# Side-chain changes in a nanobody against a phage connector protein

Our target is the phage gp6-like head-tail connector protein.

Its sequence: MEFATLDEVKHHLRYDDNDHDKILKIYLQTATLLVKNYITDEITNEMLPVLKTATLLMTGYFDDNRNSENGAEFGNFLPAPVRQILSPYRTPTI

Our starting nanobody, numbered sequentially along the chain: EVQLVESGGGLVQPGGSLRLSCTTSTSLLRAVIMGWYRQAPGKQRELVASIGTDGLTYYADSMKGRFTISRDNARNTVFLEMNNLTTEDTAVYYCNALVLLTGPRLRYYWGQGTQVTVSS

A model of the two together, with the target as the first chain:
């Protein structure tokens, strides 16, 4: 189950063509996996808009780093904006 | 702590083939995106190919049909098979991985690079 569609990813990232659909699908699937792994609460319908936003933000981070000389550096956690919007759905660990 | 080690680079004639390997020190099941980049002298590093955990692949337009990315999770290795090479493919090729660590933590790792030279 993915929290956003490819068309929504393309709109979010301002893609007008289909030339990048395969890499964007990789980003979408990866973003969905990471969002699912970060939250601890059972998914409810009320969460879906926030999960979509987090997923789209993650695809943006992946896309920004595709051609970067340095690559993305998230440190030990997801990017802070993504962690902040997901925090209500996570029970602290460790 | 995660290490990526590239191998398989070298000198090859135009029209030739090479197979690059990138071995990781962690399970590839935790490497959620793997890819190959290259950097030619005087140029910016560019993405060549990417592969996700479920085997979806992406290739930059100039590599389509000539290059194949694959992964072998049992050997923690990602491959780039390069065919019909031209002098424009001469570059240092880098392996890259986005790794999900415990905690959870997410971090990019780069290999040291391996030189591919296409010359008569």

All the structures and shifts in binding here come from computation, not from experiment.

## Trial 1: L28->I

We begin in CDR1 with L28->I, and the calculation has no preference. Neither side chain keeps contact with the target. Some contacts appear elsewhere, including backbone hydrogen bonds from CDR3, but bring no clear benefit. The starting design remains our best so far, which we call the parent.

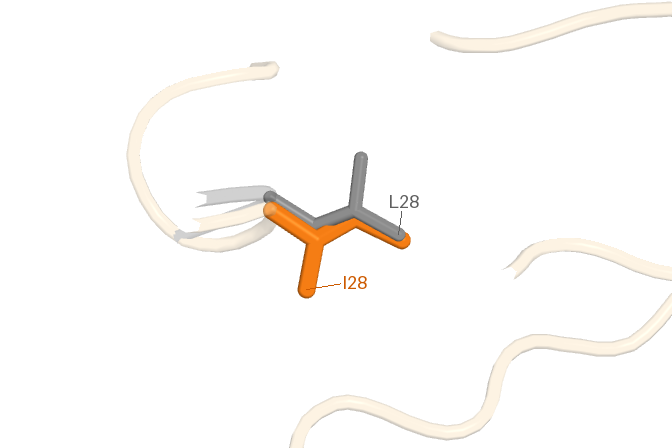
L28->I, with the old side chain gray and the new one orange; target residues, blue in other close-ups, are too distant to appear. The close-ups each come from a single predicted structure, whose polar contacts are dashed; only those that persist from model to model count as bonds in the text.

## Trial 2: R107->Q

In CDR3, R107->Q leaves predicted binding about the same. Arginine only grazes target G75, and glutamine grazes G75 and N76, so the charge seems to matter little in this parent. We keep arginine.

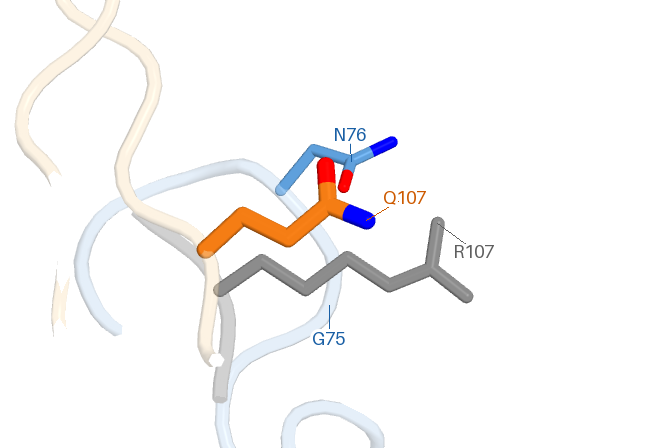
R107->Q beside target G75 and N76.

## Trial 3: D54->L

With D54->L in CDR2, the nanobody is predicted to bind more tightly. Aspartate hydrogen-bonds to target Q29, whereas leucine packs against it, now joined by binder L56. Burying a carboxylate costs it its water, so nonpolar packing may be the better bargain here. This becomes the parent.

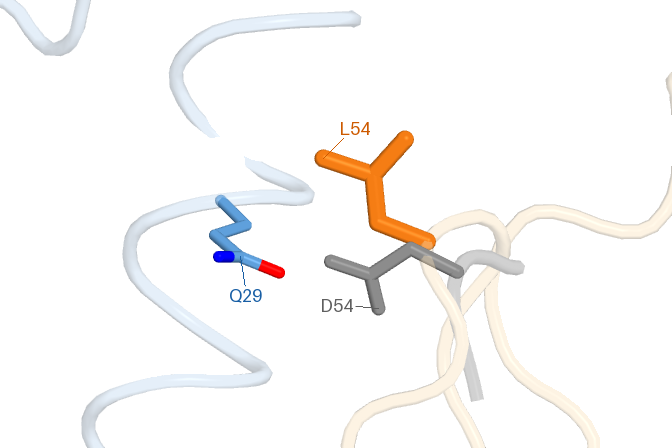
D54->L beside target Q29.

## Trial 4: P104->G

The CDR3 change P104->G is disfavored by the calculation. The proline ring rests against target Y38, F77 and R90, while glycine merely brushes F77. Lost packing is the likely cost, perhaps along with a looser loop. Proline stays.

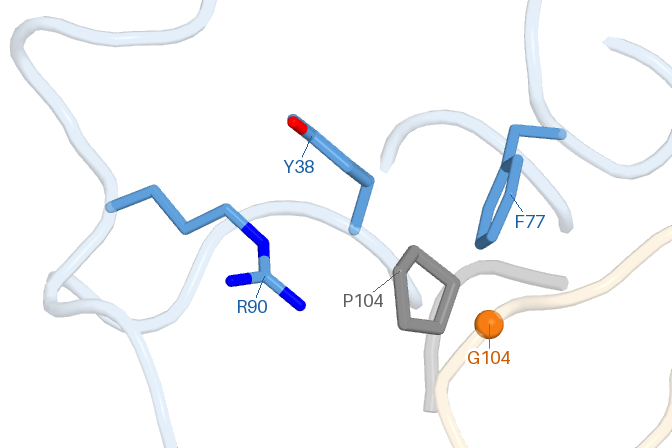
P104->G with target Y38, F77 and R90.

## Trial 5: L98->S and R105->P

Pairing L98->S with R105->P in CDR3 is strongly disfavored. In the parent, L98 lies against target F62, and R105 against target N76 and F77. The variant cannot be placed reliably on the target. Serine may forfeit a hydrophobic contact, or proline may distort the loop; we cannot separate the two, and keep neither.

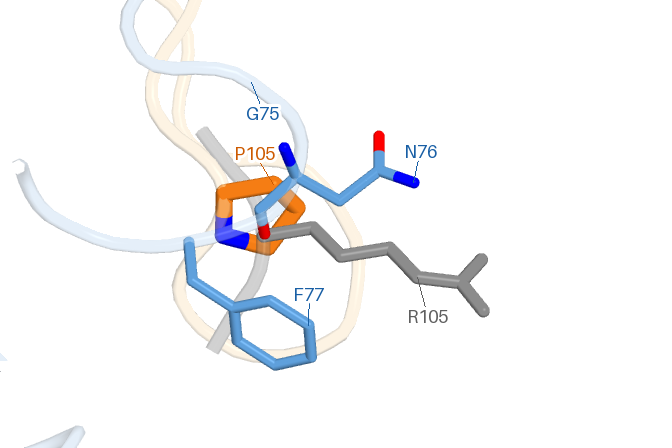
R105->P with target G75, N76 and F77.

## Trial 6: V32->L, V99->I and L101->D

Now we combine V32->L in CDR1 with V99->I and L101->D in CDR3, and the calculation favors the set. Valine 32 touches target T30, L33 and L34; leucine retains T30 and L34. Binder positions 99 and 101 make no lasting contact before or after.

Elsewhere, binder L100 gains packing with target F77, and binder P104 gains a backbone hydrogen bond to F77 while leaving target Y38. CDR3 may be settling differently, enough to offset lost contacts and a new approach of like charges, binder D61 and target D19. No single change earns the credit, and all three go forward.

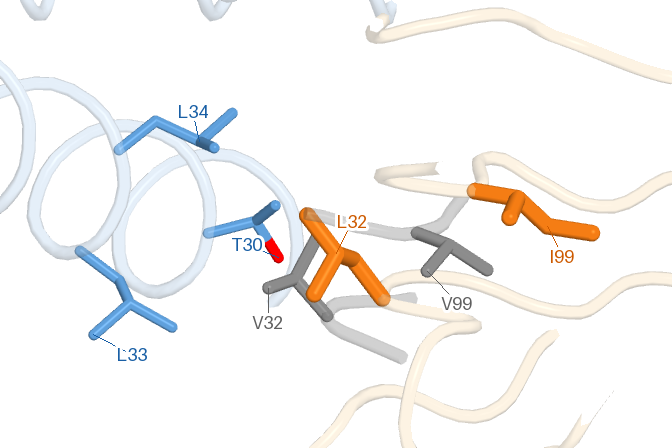
V32->L and V99->I, with target T30, L33 and L34.

## Trial 7: P104->G

On this new parent, P104->G makes little difference to predicted binding. Glycine loses the packing against target F77 but preserves the backbone hydrogen bond. Proline no longer reaches target Y38, so there is plausibly less to lose than in trial 4. The parent stands.

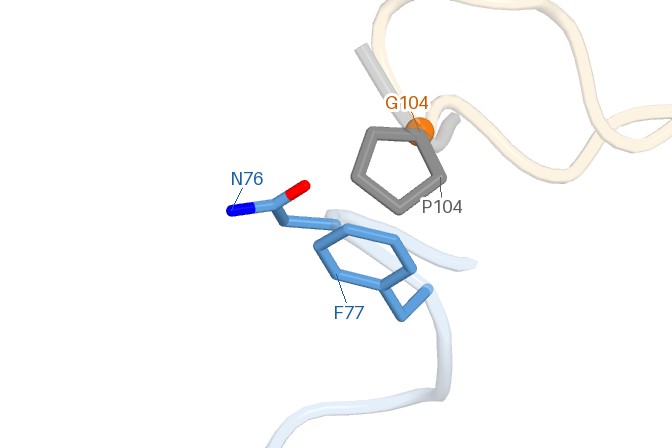
P104->G beside target N76 and F77.

## Trial 8: G52->N, G103->A and Y108->D

With G52->N in CDR2, plus G103->A and Y108->D in CDR3, the design is predicted to bind far more weakly. In the parent, G52 skims target I26, and G103 has no stable contact. Y108 packs against target F62, N65 and F74 and shares a backbone hydrogen bond with A72. No trustworthy model of the variant emerges. A charge among aromatic rings or crowding at position 52 could be responsible. We discard the set.

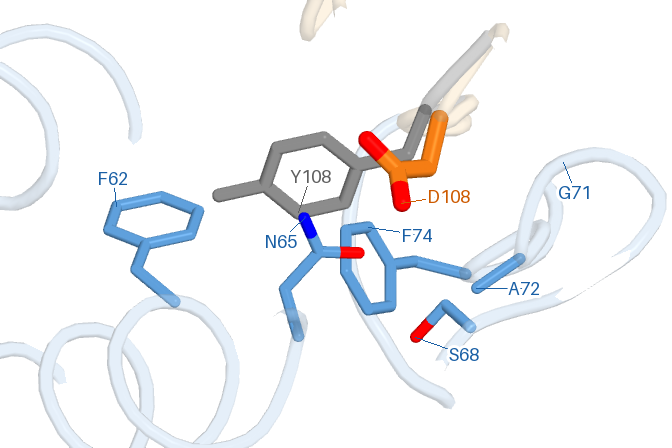
Y108->D overlaid on the parent's pose, with target residues including F62, N65, A72 and F74.

## Trial 9: R105->Y

The calculation is indifferent to R105->Y in CDR3. Arginine forms a salt bridge with target E73; tyrosine hydrogen-bonds to E73 and packs against it and G75. One interaction apparently pays for the other, and we retain arginine.

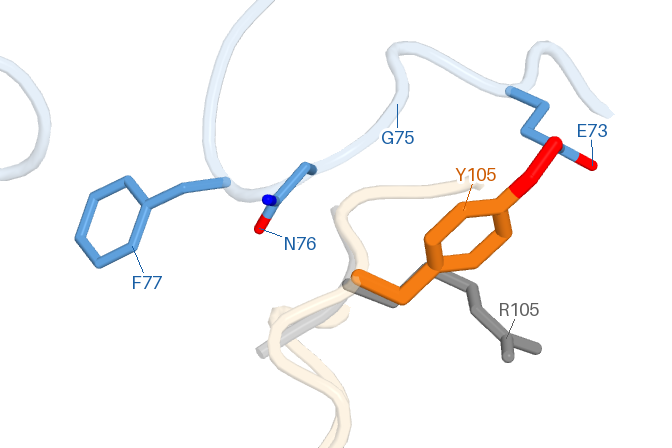
R105->Y with target E73, G75, N76 and F77.

## Trial 10: N96->I, P104->Y and L106->D

Together, the CDR3 changes N96->I, P104->Y and L106->D are heavily disfavored. The parent's N96 has no consistent partner, but its P104 meets target F77, and its L106 nestles against target L34 and F74. Aspartate in that greasy patch is a reasonable suspect, though with three changes and no dependable structure, that is only an inference. None is kept.

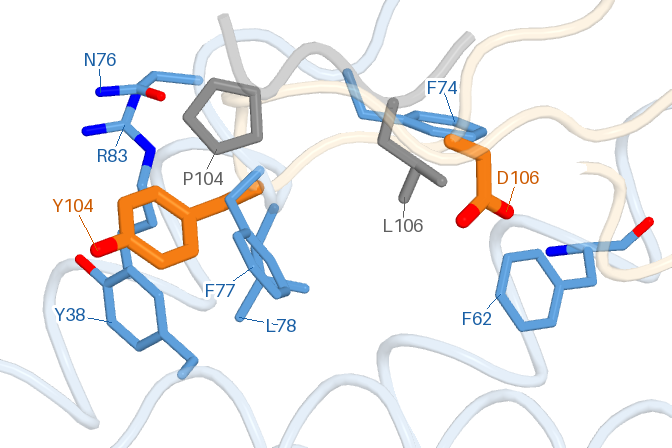
L106->D and P104->Y overlaid on the parent's pose, with target residues including Y38, F62, F74 and F77.

## Trial 11: Y58->S

Back in CDR2, Y58->S is favored by the calculation. Like tyrosine, serine contacts target K22 and I23, and it adds a hydrogen bond to the I23 backbone. The short side chain probably puts a hydroxyl where tyrosine cannot. Binder framework residue W110 also gains contact with target N67. We carry serine forward.

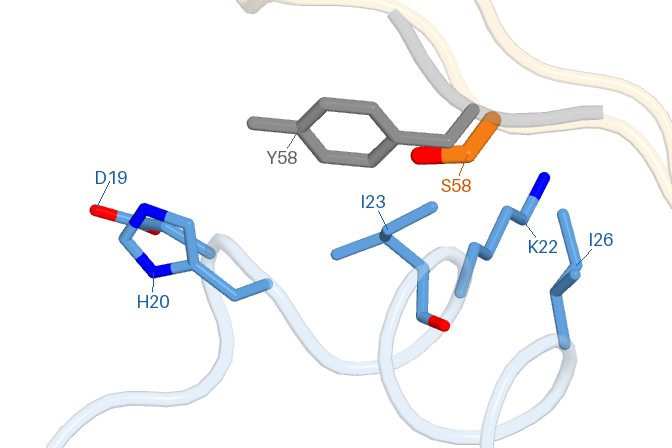
Y58->S with target D19, H20, K22, I23 and I26.

## Trial 12: I33->F, S50->W and R107->A

Next come I33->F, S50->W and R107->A, one in each CDR, and predicted binding is much weaker. In the parent, I33 sits on target helix residues I26, Y27 and T30, S50 lightly touches target I23 and I26, and R107 leans on target E73. Larger rings may not fit against the helix, but the variant's placement is too uncertain to tell. We stay with the parent.

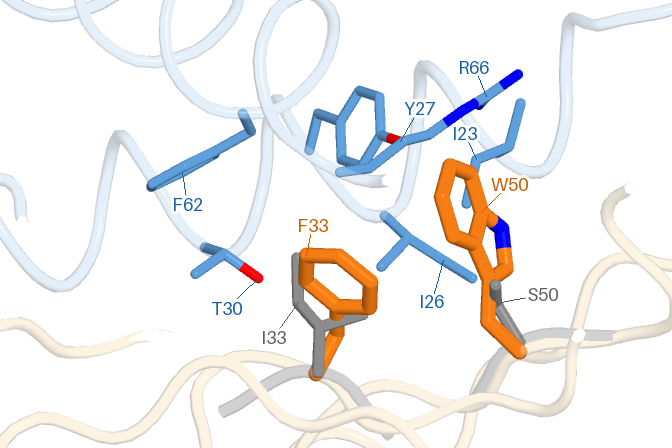
I33->F and S50->W overlaid on the parent's pose, with target residues including I23, I26, Y27 and T30.

## Trial 13: G52->W and Y108->V

The calculation strongly disfavors G52->W in CDR2 combined with Y108->V in CDR3. The parent's G52 lies just at target I26. Its Y108 hydrogen-bonds to the backbone of target F62 and packs against F62, N65, R66 and F74. Valine lacks that reach and hydroxyl, while tryptophan adds considerable bulk. Either could explain why no convincing complex forms in the model, and both are dropped.

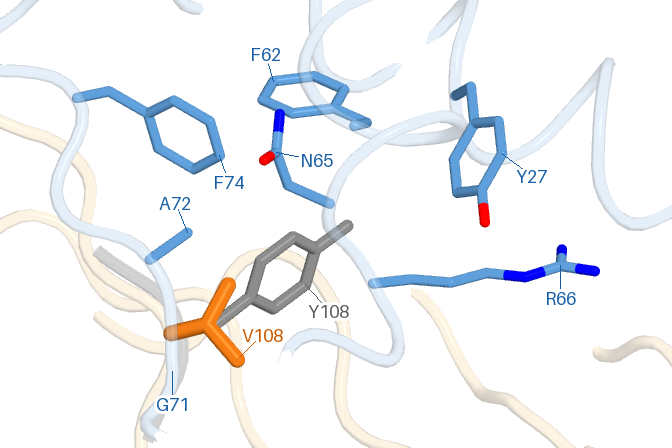
Y108->V overlaid on the parent's pose, with target residues including F62, N65, R66 and F74.

## Trial 14: N96->Q and P104->G

With N96->Q and P104->G in CDR3, the nanobody is predicted to bind more tightly. Asparagine hardly reaches target R66; glutamine, one methylene longer, hydrogen-bonds to its backbone. Glycine again gives up packing but holds the backbone bond to target F77, and binder R107 gains a salt bridge with target E73. Trial 7 hints that glutamine supplies the gain, but that parent was different, so we credit the pair and keep both.

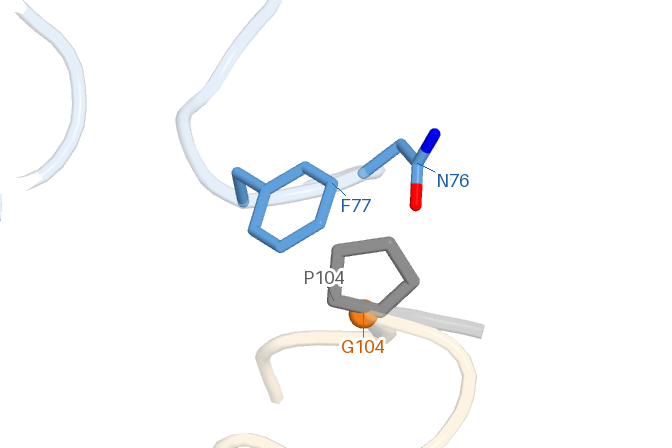
P104->G with target N76 and F77.

## Trial 15: L106->Q

On its own, L106->Q in CDR3 is strongly disfavored. Leucine packs among target L34, F74 and F77, while its backbone pairs with F74 and G75. With glutamine, the model finds no reliable arrangement. The side chains are similar in size, so polarity is the likely problem, consistent with the aspartate in trial 10. Leucine stays.

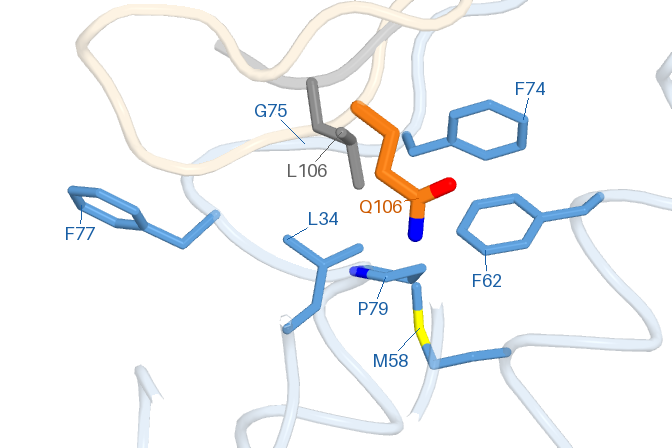
L106->Q overlaid on the parent's pose, with target residues including L34, F74, G75 and F77.

## Trial 16: G52->W

Given only G52->W in CDR2, the design is predicted to bind far more weakly. Glycine just brushes target I26, and the variant has no credible bound structure. Presumably the target helix leaves too little room for tryptophan. This change could account for trial 13 by itself, leaving the cost of Y108->V unknown. We keep glycine.

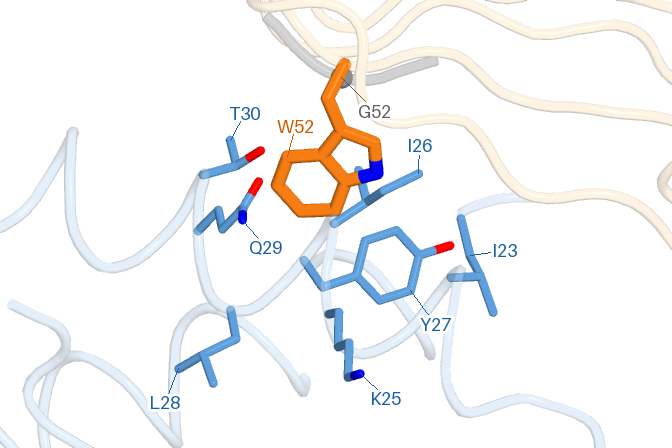
G52->W overlaid on the parent's pose, with target residues including I26, Y27, Q29 and T30.

## The changes carried forward

The best design comes from trial 14 and is predicted to bind far more tightly than the start, with a confidently modelled interface. It carries V32->L, D54->L, Y58->S, N96->Q, V99->I, L101->D and P104->G.

Its sequence: EVQLVESGGGLVQPGGSLRLSCTTSTSLLRALIMGWYRQAPGKQRELVASIGTLGLTSYADSMKGRFTISRDNARNTVFLEMNNLTTEDTAVYYCQALILDTGGRLRYYWGQGTQVTVSS

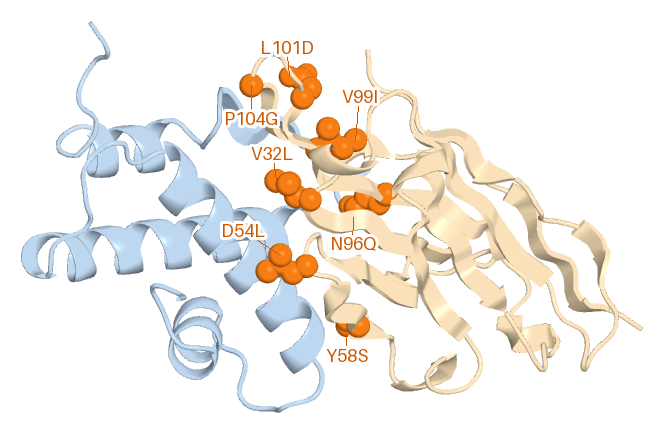
The final complex, with the target pale blue, the binder pale orange and side chains that differ from the start as orange spheres.

## What this target wants

Along the target's helical surface from K22 to L34, the predictions favor aliphatic side chains at binder positions 32, 33, 54 and 56, a small hydrogen-bonding serine at 58, and glycine at 52. Single changes support the choices at 52, 54 and 58; the others rest mainly on modelled contacts.

Around target F62, F74 and F77, the favored design offers hydrophobic L98, L100, L106 and Y108, with the clearest evidence for L106. Its CDR3 backbone pairs with the target's between A72 and F77. Nearby, binder Q96 reaches the backbone of target R66, and binder arginines 105 and 107 meet target E73, though tyrosine serves about as well at 105.

The predictions argue against a polar side chain at binder position 106, bulk at 52, and removing proline 104 while its ring packs broadly against the target. As glycine 52 shows, a residue that makes little contact may still have no room to grow.